# Mutating a minibinder against DMP19

The target was the DMP19 C-terminal domain-containing protein, a DNA mimic from *Fimbriiglobus ruber*: MLSVAEFDAIPADDEYPIDGYYETLIDRNERITHEVYEQPERLKELTAGQRMLIQLGTFDSQVKNGGVTQFFWNCTEHIFDVADWIEQLTLPELQANYDRALEALVGKKDRWLELRAEWIQGRDNPNWVSFRQTYELLELGWFDKTYFDKHGYNERQEWVQQSRGFHHTLLTRLAGYVCVHRTEFVTE

The starting binder had 63 residues: MNKTKKPTLKDQVILLRSQHRDAKKAGFTPKEILEKLLKGIDFMHEGGTALTFADFVEEELSK

Co-folded model of the target and the binder:
């Protein structure tokens, strides 16, 4: 946890204010993030705000790297907590999309569990075929498409952002939470 | 016994989220919770409402 002075000194980024909070609270302190990654049961030792920041940060990082399919595959312990955090932050459009992604996972659960068992059995020599097959199984590219900003050419042939993805909405709302609930991130 | 209605995927997601929250309140750790919940969901529509999902999950998490 930070001192009050350290928290109040966190810079605000104009577009992604959460990046200042990540750099200072979680990502700059890689040891806490790494310890939770290695031992997820340690989440209960943290405040609600710290858990939210870690779990939504993990969700965002995984979706950026390999889509929501990768998040489900790598971060099974966070799947339902992330649903609860999205609901708590009052993000109804992202919530609807994430709930639909969960429906896909649940509807394919038997095959998904089978693929993960094959992957786990090959831990020292991973079966990348099983990992790639989970993408075809779940078919969640539509979630990822709505999550990121969309770019394209306008009528003047300029490459511009055409729309904001739910990524920006999520991270903006998360930064707002950290600001309002700063006592969950500081020591007196 | 009344005819068992299979829950929709939406209902199953709502139930899984609820049971996950209950398991956490009971002190269970997050490791393997998802797999145990997914394996347990099929009991929820067997025989109507007689099956206690929470008891199933607690037993599986105690192993």
């Amino acid at each position: 946890m930070l001192s009050v002075a350290e928290f109040d000194a966190i810079p605000a980024d104009d577009e992604y204010p959460i990046d200042g909070y990540y750099e200072t609270l979680i990502d700059r302190n890689e040891r806490i993030t790494h310890e939770v990654y290695e031992q997820p049961e340690r989440l209960k030792e943290l405040t609600a705000g710290q858990r939210m920041l870690i779990q939504l940060g993990t969700f965002d990082s995984q979706v950026k790297n390999g889509g929501v399919t990768q998040f489900f595959w790598n971060c099974t312990e966070h799947i339902f907590d992330v649903a609860d955090w999205i609901e708590q932050l009052t993000l109804p459009e992202l919530q609807a999309n994430y709930d639909r992604a969960l429906e896909a996972l649940v509807g394919k659960k038997d095959r998904w569990l089978e693929l993960r068992a094959e992957w786990i059995q090959g831990r020292d020599n991973p079966n990348w075929v099983s990992f790639r097959q989970t993408y075809e199984l779940l078919e969640l590219g539509w979630f990822d498409k709505t999550y990121f900003d969309k770019h394209g050419y306008n009528e003047r042939q300029e490459w511009v952002q055409q729309s904001r993805g739910f990524h920006h909405t999520l991270l903006t709302r998360l930064a707002g939470y950290v600001c309002v609930h700063r006592t969950e991130f500081v020591t007196e | 016994m009344n005819k068992t209605k299979k829950p929709t995927l939406k209902d199953q997601v709502i139930l899984l989220r609820s049971q996950h929250r209950d398991a956490k309140k009971a002190g269970f750790t997050p490791k393997e919770i998802l797999e145990k919940l997914l394996k347990g969901i099929d009991f929820m529509h067997e025989g109507g409402t007689a099956l206690t999902f929470a008891d199933f999950v607690e037993e599986e998490l105690s192993k």

The binder's first two helices lay against a largely helical site. There the target offered hydrophobic side chains (F80, L102, V106, L113), acidic ones (D81, D84, E87, D99) and the basic K109. All structures here were modeled, so every effect on binding is a prediction.

## Design 1: L37->M

Binder L37, in helix 2, packed against target F80. L37->M likely made the binder neither tighter nor looser than the starting design and was not kept. Methionine only grazed F80, suggesting that this contact had some slack.

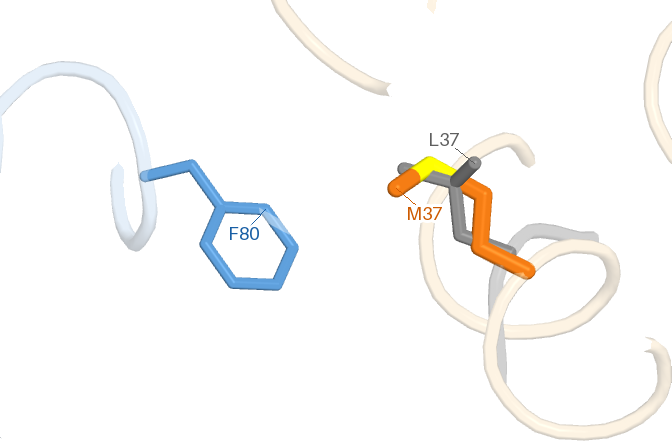
L37->M beside target F80, with the old side chain gray, the new one orange and target residues blue. Here and below, any dashes link polar atoms that lie close in one sampled model; the text goes by what most predictions agree on, which may be fewer bonds.

## Design 2: K24->R

Binder K24, in helix 1, formed a salt bridge with target D81. With K24->R, the binder likely ranked alongside the starting design, which stayed in place. Arginine preserved the charge and the bridge, though binder P30 slipped off target P40.

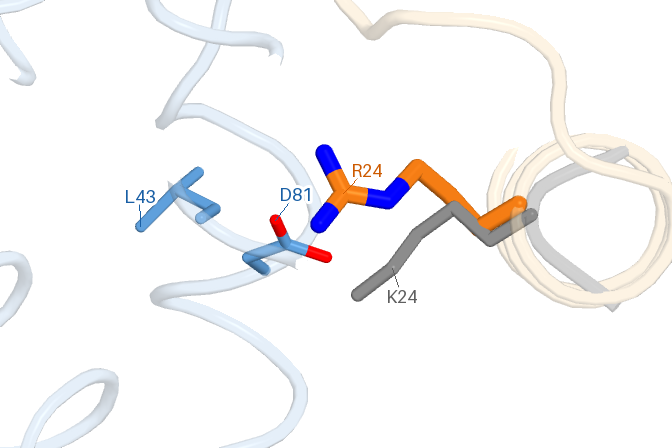
K24->R with target L43 and D81.

## Design 3: R17->L

Binder R17, in helix 1, rested on target F80 and A83 and formed salt bridges with D84, E87 and D99. In the R17->L variant, predicted recognition of the target was far poorer, and the mutation was dropped. No reliable bound arrangement emerged, probably because leucine could not pair with that acidic cluster.

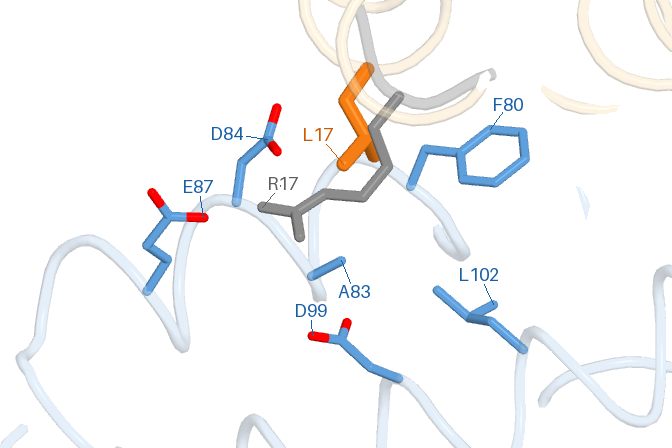
R17->L overlaid on the earlier pose, with target F80, A83, D84, E87, D99 and L102.

## Design 4: L34->R/E35->K/L37->W

In binder helix 2, L34 touched target T76, F80 and W112, E35 touched L113 and paired with R116, and L37 met F80. These mutations sharply weakened predicted binding and were discarded. The model found no convincing complex. Charge amid aromatic rings, a reversed salt bridge or tryptophan's bulk could each have been responsible.

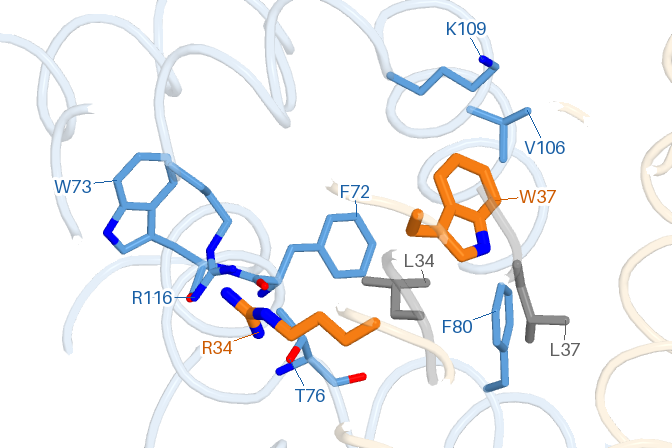
L34->R and L37->W overlaid on the earlier pose, near target T76, F80 and R116.

## Design 5: K10->F/L16->S/E35->R

Binder K10 grazed target E103, L16 packed against target F80 and V106, and binder E35 paired with target R116. For binding, this set was predicted to be highly detrimental and was rejected. Its placement was uncertain. Serine may have left a hydrophobic gap, or arginine may have repelled R116.

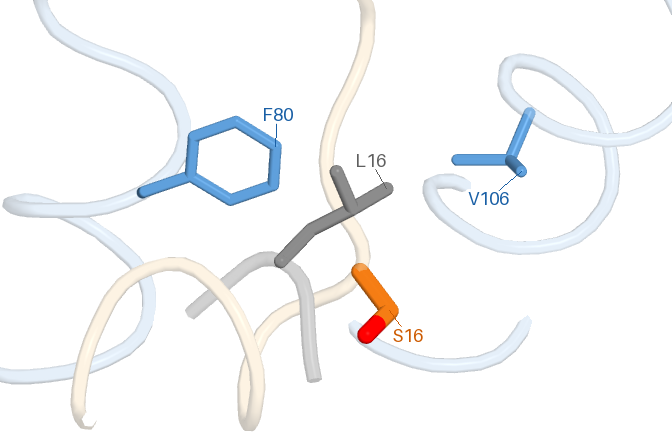
L16->S with target F80 and V106.

## Design 6: L37->F

Binder L37 sat against target F80. L37->F likely made the binder looser than the starting design, so leucine stayed. Phenylalanine hardly reached F80, while binder L16 lost target V106 and binder P30 lost target P40. Since methionine had tolerated similarly faint contact, the rigid ring may have hurt by shifting its neighbors.

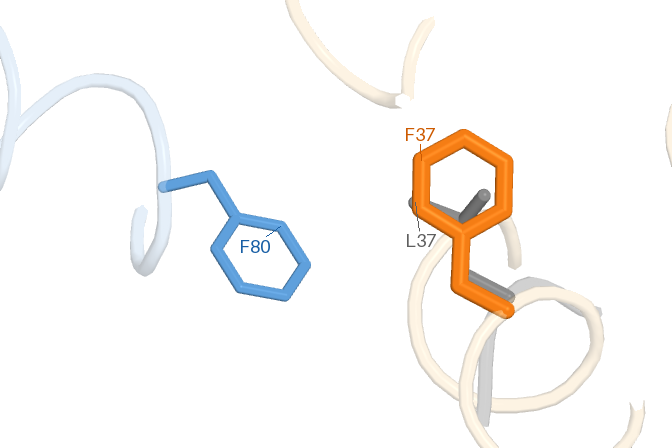
L37->F beside target F80.

## Design 7: Q12->V/V13->F/K39->M

In binder helix 1, Q12 touched target V106, and V13 touched L102 and E103. In helix 2, K39 brushed target L113. With these mutations, the binder likely ranked far below the starting design, and none was kept. No dependable complex formed in the model. Phenylalanine may have overfilled valine's space, but it was not tested alone.

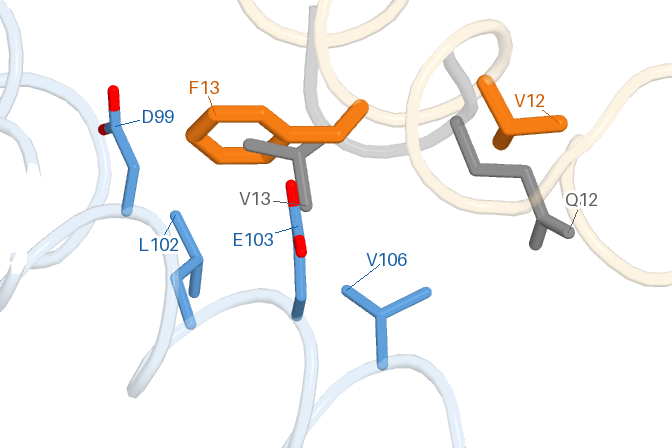
V13->F and Q12->V with target D99, L102, E103 and V106.

## Design 8: L9->M/K24->E/L38->H

Binder L9 lay on target E103, V106 and G107, binder K24 paired with target D81, and binder L38 packed against target K109, W112 and L113. Predicted recognition was much poorer in this variant, which was set aside. Its docking was unresolved. Glutamate facing D81 and polar histidine in a hydrophobic patch were both plausible causes.

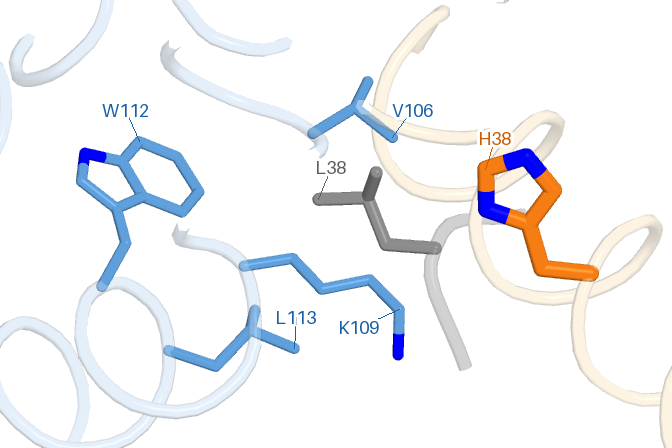
L38->H overlaid on the earlier pose, with target V106, K109, W112 and L113.

## Design 9: Q12->N/L16->Q/R21->Q

Along binder helix 1, Q12 touched target V106, L16 touched F80 and V106, and R21 formed a salt bridge with D84. The mutations greatly weakened modeled binding and were dropped. No trustworthy pose appeared, perhaps because the amides sacrificed both hydrophobic packing and a charge pair.

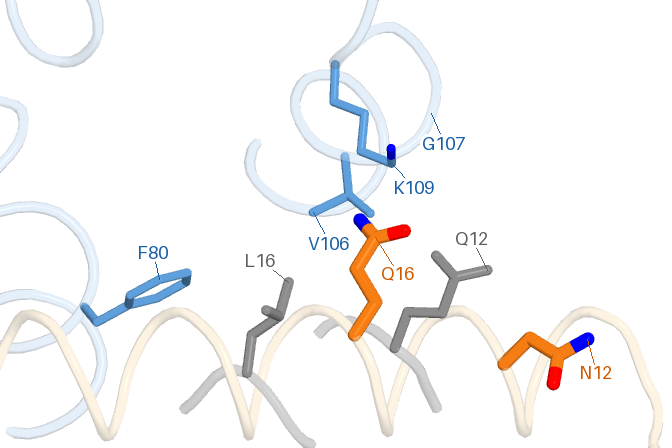
L16->Q and Q12->N overlaid on the earlier pose, with target F80, V106, G107 and K109.

## Design 10: L51->K

Binder L51, in helix 3, had no consistent contact with the target. For binding, L51->K was predicted to be highly beneficial, and this became the best design so far.

Lysine made no lasting contact either. Binder K39 gained packing on target L113, while binder L16, P30 and D42 lost contacts with target V106, E77 and K109, respectively. These shifts did not explain the gain. Added positive charge may have suited the acidic target, or the binder's helices may have settled differently.

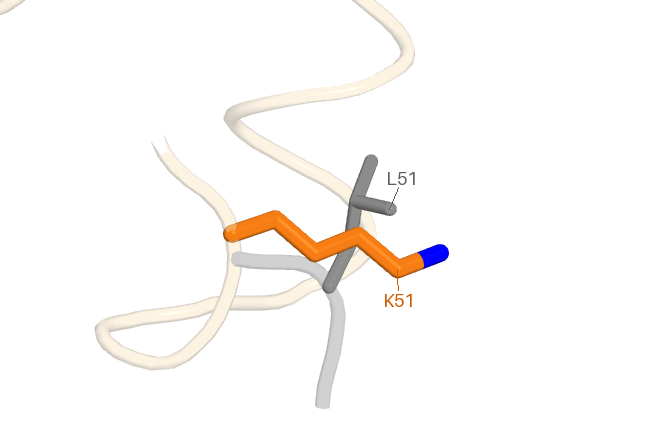
L51->K, with no target residue close enough to draw.

## Design 11: H20->N/A23->L/E32->Q

Binder H20, in helix 1, packed against target F80, while binder A23 and E32 had no stable target contacts. Together, the mutations likely made the binder tighter. They were carried forward with L51->K as the best design so far.

N20 kept F80 and added a hydrogen bond to target D81, whereas L23 and Q32 remained out of steady contact. Binder V13, L16 and R21 gained packing on target D99, V106 and D84, respectively, but binder L34 and E35 lost some. The hydrogen bond or the reduced negative charge may have helped, though no mutation was isolated.

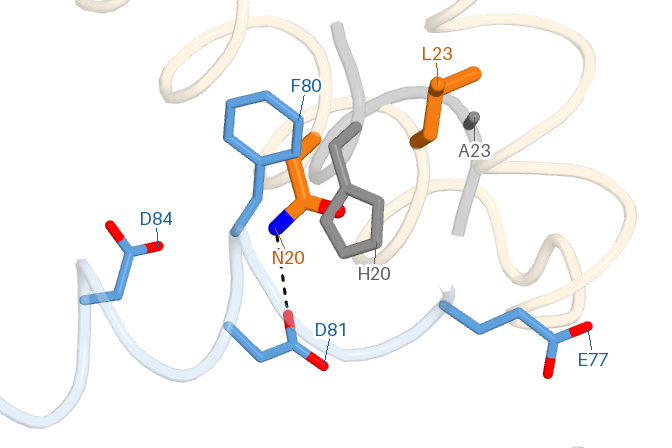
H20->N and A23->L with target E77, F80, D81 and D84.

## Design 12: K24->E

Binder K24 now both packed against target D81 and paired with its charge. With K24->E, the binder likely ranked far below the best design so far, so lysine stayed. The model could not place it reliably, consistent with repulsion between glutamate and D81. This mutation alone might also have accounted for design 8.

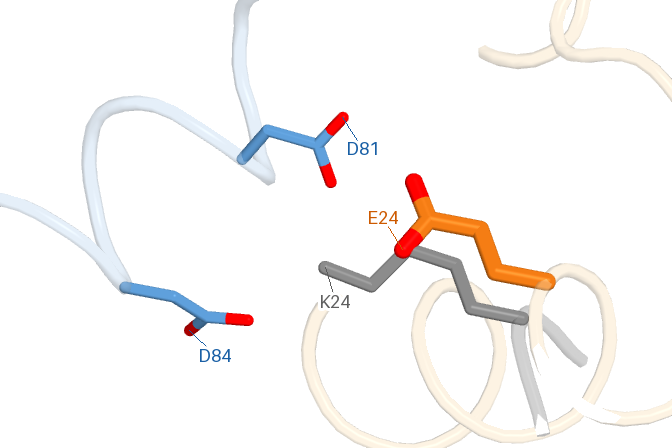
K24->E with target D81 and D84.

## Design 13: N20->W/G27->Q/P30->R

Binder N20 contacted target F80 and D81, loop residue G27 had no regular partner, and P30, in helix 2, rested on target P40. Predicted recognition was far poorer than in the best design so far, and the set was rejected. No credible complex emerged. Tryptophan may have crowded the interface, or replacing glycine and proline may have distorted the turn between helices.

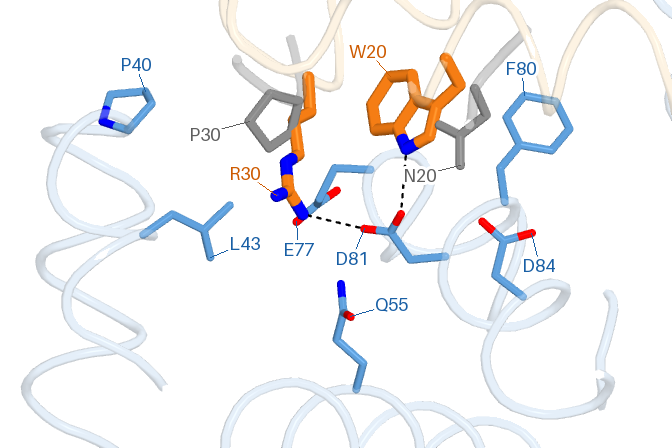
P30->R and N20->W near target P40, E77, F80 and D81.

## Design 14: K24->R

Binder K24 held its packing and salt bridge with target D81. In this background, K24->R sharply weakened predicted binding and was not kept. Arginine still paired with D81 but lay near the like-charged target R51, and binder V13 lost target D99. The swap had been neutral in design 2, so the intervening mutations may have positioned it where repulsion mattered.

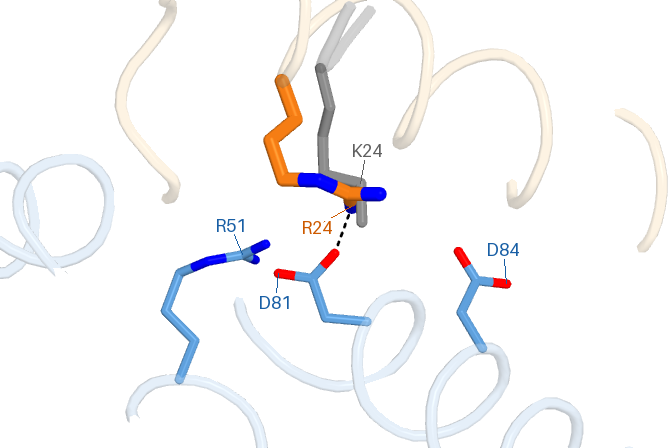
K24->R with target R51, D81 and D84.

## Design 15: K10->R

Binder K10, in helix 1, only brushed target E103. K10->R was predicted to be neutral for binding, leaving the best design so far unchanged. Arginine's contact was equally faint, suggesting that either basic residue suited this edge position.

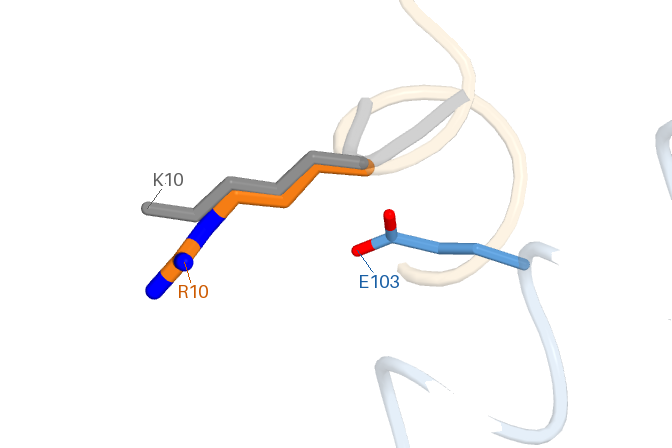
K10->R beside target E103.

## Design 16: R17->H/L38->W/D42->E

Binder R17 engaged target F80, A83 and the acidic cluster. In helix 2, L38 packed against target K109 and L113, and D42 paired with K109 near the like-charged D110. These mutations likely made the binder far looser than the best design so far and were discarded.

H17 made only a hydrogen bond to target D99, W38 packed against L105 and K109, and E42 kept the bridge. Binder R21 and K24 found new salt bridges with target E87 and D84, apparently without compensating. Losing arginine's network was a likely cause, as in design 3, though the other mutations may have contributed.

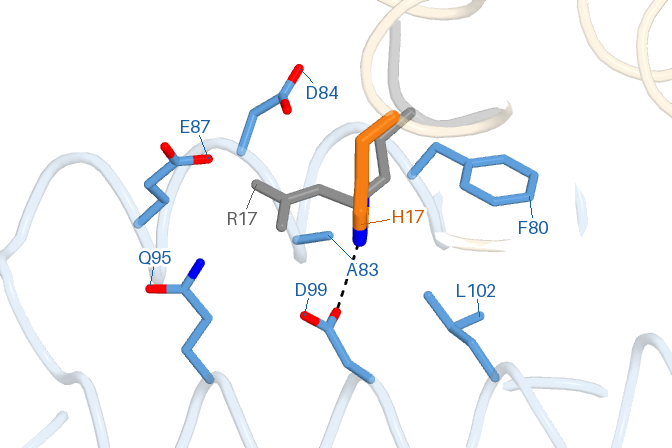
R17->H with target F80, A83, D84, E87, Q95, D99 and L102.

## The resulting binder

Design 11, carrying H20->N/A23->L/E32->Q/L51->K, was the best overall. It was predicted to bind far better than the starting design, with a confidently modeled interface.

Its sequence: MNKTKKPTLKDQVILLRSQNRDLKKAGFTPKQILEKLLKGIDFMHEGGTAKTFADFVEEELSK

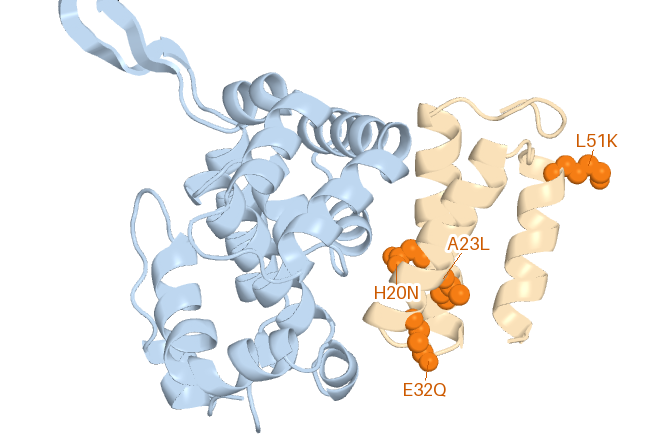
The final complex, with the target pale blue, the binder pale orange and the mutated side chains as orange spheres.

## What this target wants

The predictions favor basic binder residues facing the target's acids: arginine at 17 for D84, E87 and D99, arginine at 21 for D84, and lysine at 24 for D81. A small amide at 20 can hydrogen-bond to D81, and an acid at 42 can pair with K109.

They also favor aliphatic side chains at binder 9, 13, 16, 34, 37, 38 and 41, covering the surface around target F80, V106 and L113, although most of these were changed only in groups or not at all. Away from the interface, lysine is preferred to leucine at binder 51.

The models argue against losing arginine at 17, an acid at 24 and an aromatic ring at 37. Even arginine at 24 is best avoided when it would approach target R51.